# Tuning a helical minibinder against a YseE family protein

The target is a type III secretion system protein of the YseE family, from Methylomagnum ishizawai: MARTTSYEEASREAAILRDAIVAIENAERLPVLQRGERSQLYNAKTALEYALLRIAIDLLEQRIGTAEASE

The starting design is an 80-residue minibinder: ESEEEEEEELIERLISIVRSMLREAEDYDDDDDDDDDDDDERRRNRRMLKRQLRLLLRLIEQGKGDPSAIASVLELLVAA

Folding the sequences together gives this model.
């Protein structure tokens, strides 16, 4: 399973990442946080966004590459 | 509304979302003039994120002939 991600697996993983991103965005608004703590949350959010985009890119590349190879 | 118009709307919506994410990443970089030790890591992370977004835009344009792929990617990026 390490090489191929089905749409169902990608969708489940993306949903987890989106939920985490939303939770971090909510946490960034908390008035109790210090500036350094907000900065660390932003870095974590950026890493999660990168992973989400990678899932989307991998899925799209598989669809595009498979179509071209079959032609 | 025809199926072709619906497919074009999905593509335009996905492109709009990705461009908005790219603009936010660029705006954050301009607003965050912080001299802390983590500046290099933060700049690298934003640069990588922007690169990924530009790659995704390029792939969306290549995948215009496959509306199912576009819809799948849009669904991954937008909370249901």

The site lies on the target's helices. A hydrophobic stretch runs through its Y50, L53, I57, L60 and I64, with the polar groups of Y42 and N43 toward one end and charged E61 and R63 toward the other. The binder lays helix 2 along this stretch, while helix 3 reaches a neighboring patch around the target's Y7, A14 and A56.

All structures and shifts in binding described here come from computation, and none has been checked by measurement. Each step applies its changes to the current lead, initially the starting design, and is compared with it. Changes always refer to binder residues.

## Step 1: E1P+Y28E+D31A

With E1P+Y28E+D31A, the binder is predicted to bind more tightly. Only position 28, in helix 1, has a steady contact: glutamate lies against the target's Y42, as tyrosine did. That contact evidently needs no aromatic ring, but the contacts do not explain the gain. All three changes enter the current lead.

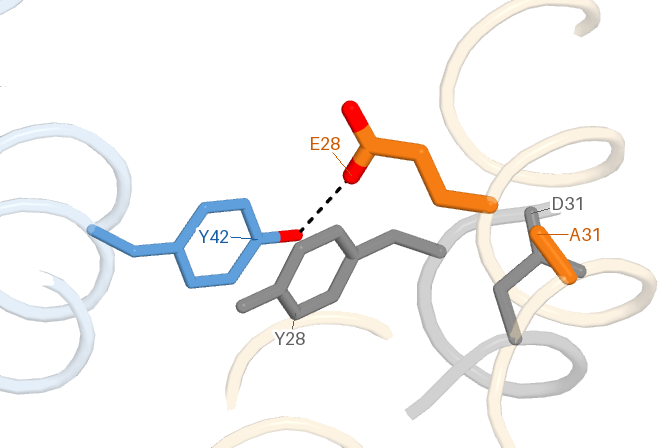
Y28E and D31A near the target's Y42, with old side chains in gray, new ones in orange and target residues in blue. Throughout, dashed lines are the polar contacts of just the one model drawn; the description keeps to bonds found in a majority of the models.

## Step 2: L53Y+E75N

L53Y+E75N is predicted to bind more weakly. In helix 2, the new tyrosine keeps leucine's contact with the target's own L53. In helix 3, E75 had a hydrogen bond to the target's Y7, which the shorter, neutral asparagine only grazes. That missing bond is a plausible cost, and the current lead stays.

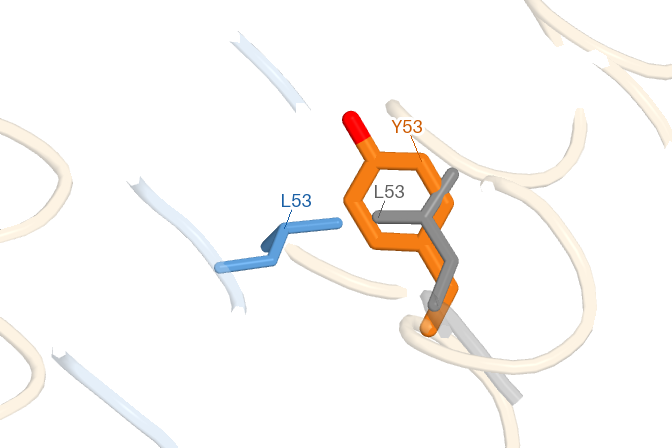
L53Y beside the target's L53.

## Step 3: E75A+L76A

The E75A+L76A variant is predicted to bind much more weakly, and the model finds no reliable placement for it. Binder L76 had nestled among the target's Y7, A10, S11, A14, I55, A56 and L59. Alanine's methyl group probably leaves that space underfilled, and at 75 it cannot hydrogen-bond to the target's Y7. Neither change is kept.

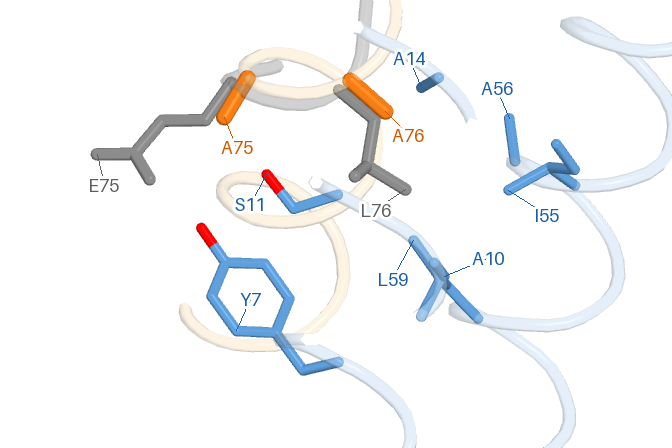
L76A and E75A with the target's Y7, A10, S11, A14, I55, A56 and L59.

## Step 4: Q52P+L56F+V73Y

Q52P+L56F+V73Y is predicted to bind far more weakly, leaving the binder's position uncertain. In the current lead, which stands, Q52 lies across the target's Y50, L53 and I57, L56 meets I57, and V73 meets L60. Proline may disrupt helix 2, and the aromatic rings may crowd the interface, but these effects cannot be separated.

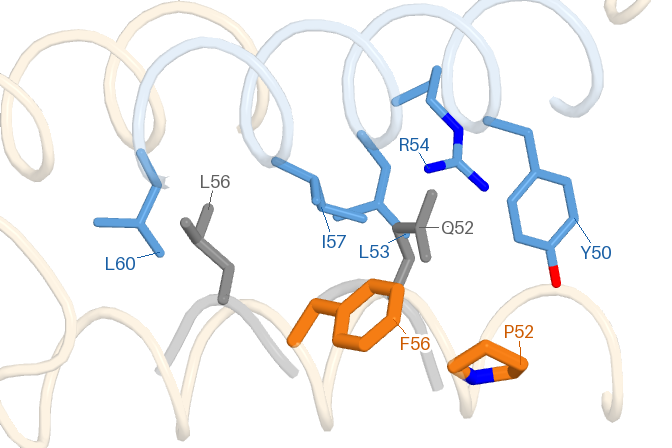
L56F and Q52P near the target's Y50, L53, R54, I57 and L60.

## Step 5: L49I+L77E

After L49I+L77E, the design is predicted to bind much more weakly. Isoleucine retains leucine's contacts with the target's T46, E49, Y50 and L53, whereas glutamate at 77 loses the target's L52. The binder shifts, giving up its R46 hydrogen bond to the target's Y42 and its D66 salt bridge to R63. A charge at a hydrophobic contact is the likelier cause, and both changes are dropped.

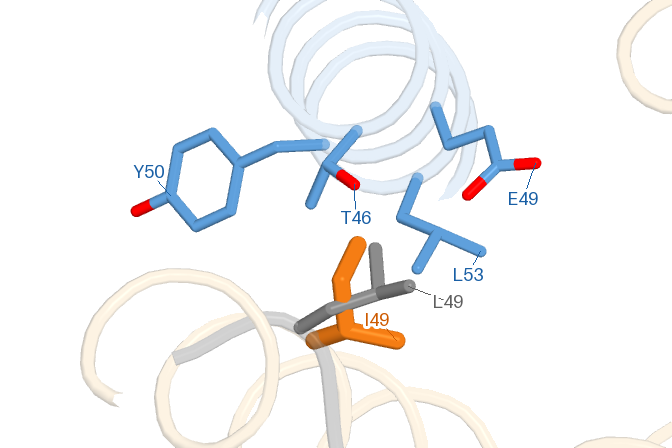
L49I with the target's T46, E49, Y50 and L53.

## Step 6: N45H+R46N+Q52W

N45H+R46N+Q52W is predicted to bind far more weakly and yields no trustworthy complex. Binder N45 had hydrogen-bonded to the target's N43 and rested on T46, while R46 bonded to the target's Y42. The replacements alter the shape and reach of both polar groups, and tryptophan may be too bulky for Q52's place on the hydrophobic stretch. The current lead holds.

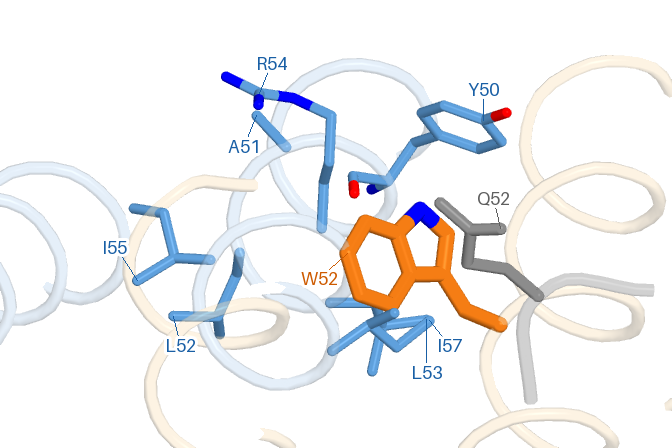
Q52W near the target's Y50, L53, R54 and I57, with the variant laid onto the earlier design's pose.

## Step 7: E28Y+A31D+L76A

The combination E28Y+A31D+L76A is predicted to bind much more weakly, with no dependable docking position, and is discarded. Two changes simply restore starting residues, which were compatible with a bound structure. That points toward L76A: even with binder E75 intact, removing the leucine from the target's Y7, A14 and A56 patch appears costly.

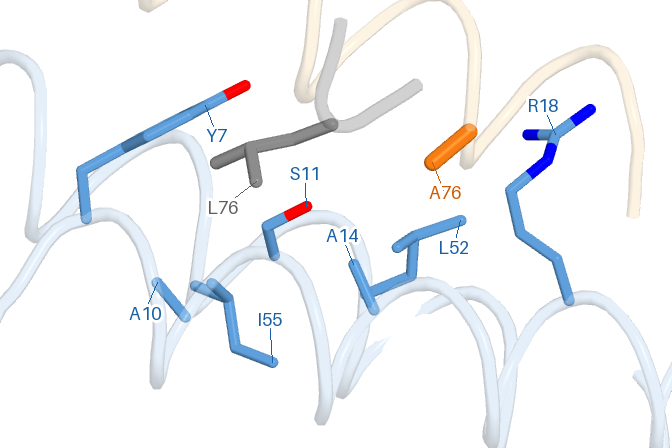
L76A near the target's Y7, A10, S11, A14 and I55, with the variant overlaid on the earlier design's pose.

## Step 8: L53E+L55P+L59A

L53E+L55P+L59A is predicted to bind far more weakly. Glutamate loses the target's L53, proline only brushes I57, and alanine keeps L60 but lets go of I57 and E61. Binder E24 also ends up near the target's like-charged E25 and E49. Stripping leucines from helix 2 while inserting a proline probably harms both packing and helix shape, and none of it carries forward.

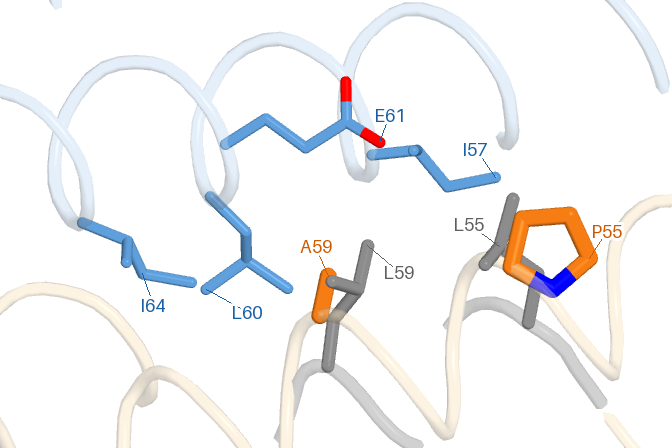
L59A and L55P facing the target's I57, L60, E61 and I64.

## Step 9: R46H+A69E

With R46H+A69E, the binder is predicted to bind more weakly. Histidine preserves the hydrogen bond to the target's Y42, and glutamate lies against R63, as alanine did, without forming a salt bridge. Binder D66 loses its own bridge to that arginine, and L76 slips off the target's I55 and A56. These losses may outweigh new contacts elsewhere on helix 3. The current lead remains.

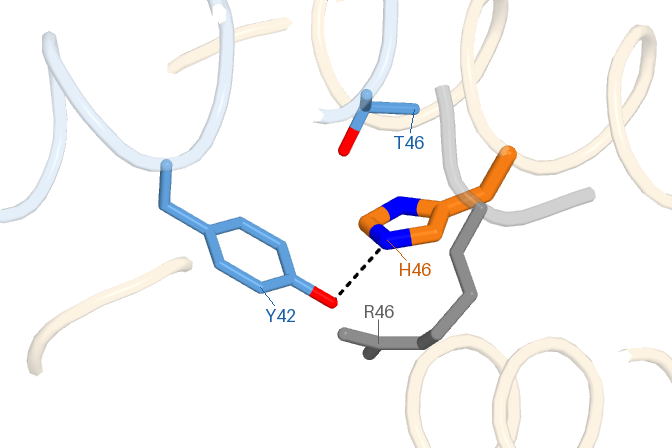
R46H next to the target's Y42 and T46.

## Step 10: E28K+M48L+A69V

E28K+M48L+A69V is predicted to bind more weakly. Lysine still meets the target's Y42 and leucine still meets Y50, but valine at 69 trades the target's R63 for L60. Binder R46 loses its hydrogen bond, L59 leaves the target's E61, and L76 leaves A56. With losses this scattered, no single cause emerges, and the set is dropped.

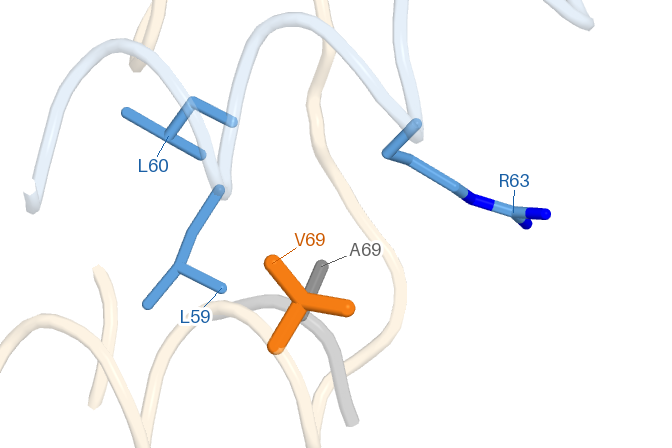
A69V near the target's L59, L60 and R63.

## Step 11: E28Q+Q62E+V73I

The E28Q+Q62E+V73I variant is predicted to bind more weakly. Glutamine stays against the target's Y42, while glutamate at 62 loses a faint contact with I64. Isoleucine at 73 adds the target's A56 to L60, but binder L76 loses I55, perhaps nudged by its larger neighbor. The current lead is unchanged.

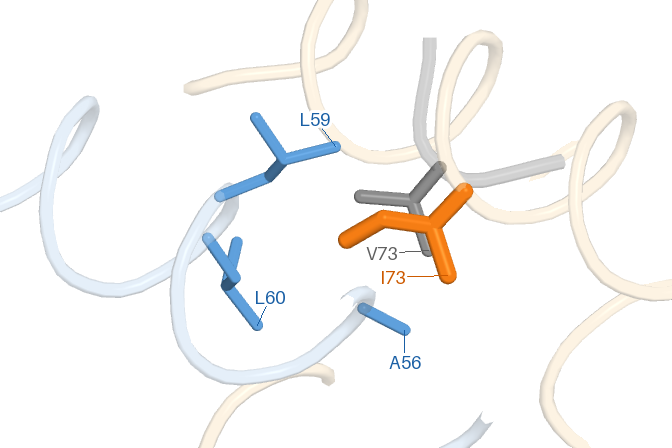
V73I with the target's A56, L59 and L60.

## Step 12: A25L+L53Y+L55K

A25L+L53Y+L55K is predicted to bind more tightly. Lysine at 55 keeps leucine's contact with the target's I57 and adds a salt bridge to E61, an arrangement that suits a long carbon chain with a charged tip. L25 comes into light contact with the target's Y42, and Y53 stays on its L53, though binder L76 loses I55.

The salt bridge is an attractive explanation, but it is not tested alone. All three changes join the current lead, and the presence of L53Y suggests that E75N was the burden in step 2.

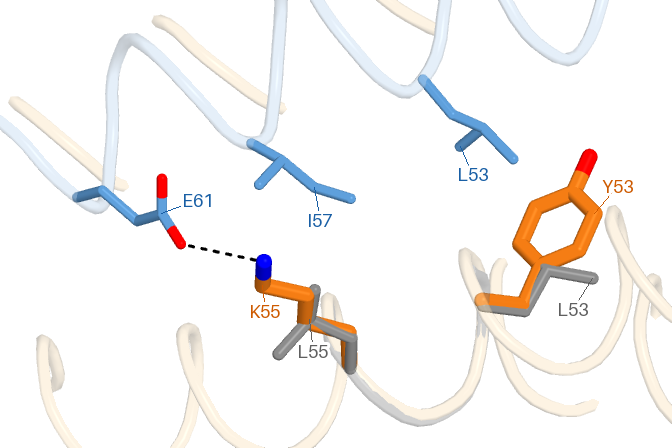
L55K and L53Y with the target's L53, I57 and E61.

## Step 13: L25A+S72A

L25A+S72A is predicted to bind more weakly. Position 25 loses its slight touch on the target's Y42, while alanine at 72 rests on Y7 just as serine did. Hydrogen bonds from binder E41 and N45 to the target's N43 also disappear. L25 might help position that end of the interface, although S72A could share responsibility. Both L25 and S72 stay.

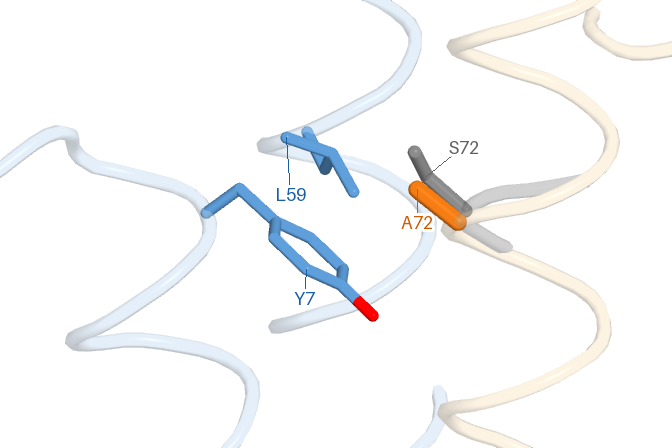
S72A beside the target's Y7 and L59.

## Step 14: R46M+I60G+S72L

After R46M+I60G+S72L, the design is predicted to bind much more weakly. Methionine touches the target's Y42 without arginine's hydrogen bond, and glycine gives up a marginal contact with L60 and may loosen helix 2. Leucine at 72 adds the target's L59 to Y7, but the binder loses its hydrogen bonds to N43 and its own L59 leaves the target's I57. The current lead is retained.

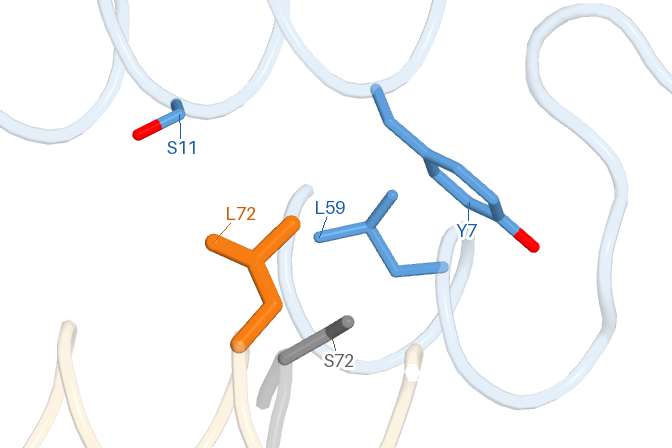
S72L among the target's Y7, S11 and L59.

## Step 15: L49V+Q62I

With L49V+Q62I, the binder is predicted to bind more tightly. Isoleucine at 62 settles against the target's I64, which glutamine only skimmed, and binder L76 regains the target's I55. Valine at 49 keeps the target's T46 but gives up E49, Y50 and L53, so leucine's wider reach appears dispensable here. Hydrophobic pairing at 62 may drive the gain, though neither change is isolated. Both enter the current lead.

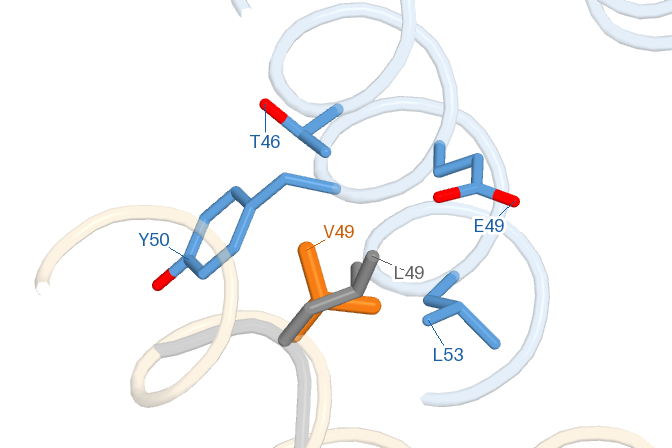
L49V with the target's T46, E49, Y50 and L53.

## Step 16: L56V+A69V+E75D

L56V+A69V+E75D is predicted to bind more weakly. V56 still meets the target's I57, and V69 adds L60 to R63. Aspartate keeps the charge at 75 but loses the bond to the target's Y7, probably for lack of reach. Binder L76 also leaves that tyrosine, and D66 loses its salt bridge. The changes are dropped.

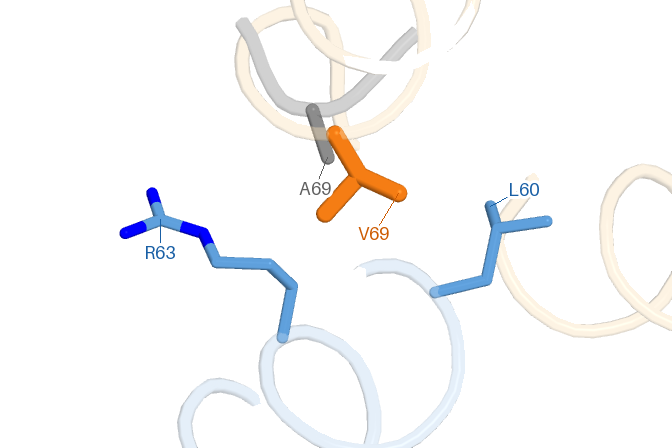
A69V against the target's L60 and R63.

## The resulting design

The best design comes from step 15 and carries E1P+A25L+Y28E+D31A+L49V+L53Y+L55K+Q62I. It is predicted to bind much more tightly than the start, with a confidently modelled interface.

Its sequence is: PSEEEEEEELIERLISIVRSMLRELEDEDDADDDDDDDDDERRRNRRMVKRQYRKLLRLIEIGKGDPSAIASVLELLVAA

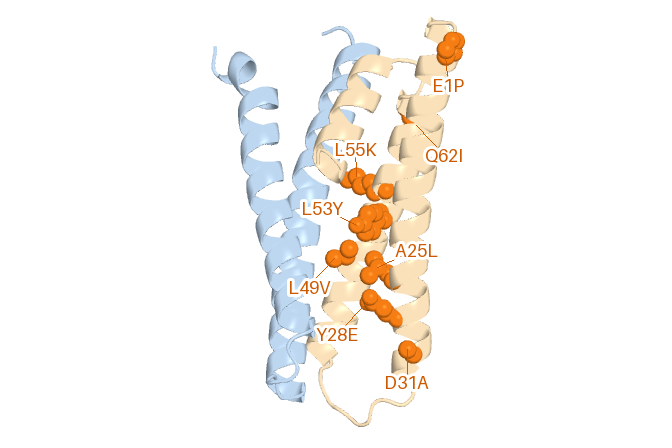
The final complex, with the target in pale blue, the binder in pale orange and side chains that differ from the start as orange spheres.

## What this target wants from a binder

The predictions favor a hydrophobic core on two binder helices. On helix 3, L76 fills the patch around the target's Y7, A14 and A56, supported by V73 on the target's L60 and L77 on its L52. On helix 2, Q52, L56 and L59 cover the stretch around the target's I57, and isoleucine at 62 extends the packing to its I64. There is some latitude at binder positions 49 and 53, where valine and tyrosine fit.

At the edges, the predictions favor polar side chains with enough reach: binder E75 for the target's Y7, K55 for E61, D66 for R63, R46 and E28 for Y42, and N45 for N43.

Because changes came in groups, the warnings are inferences. The models argue against shrinking binder L76 or L59, shortening E75, enlarging A69, putting acids at 53 or 77, and placing proline or glycine in helix 2. They also counsel checking the whole interface, since a new contact often comes with losses elsewhere.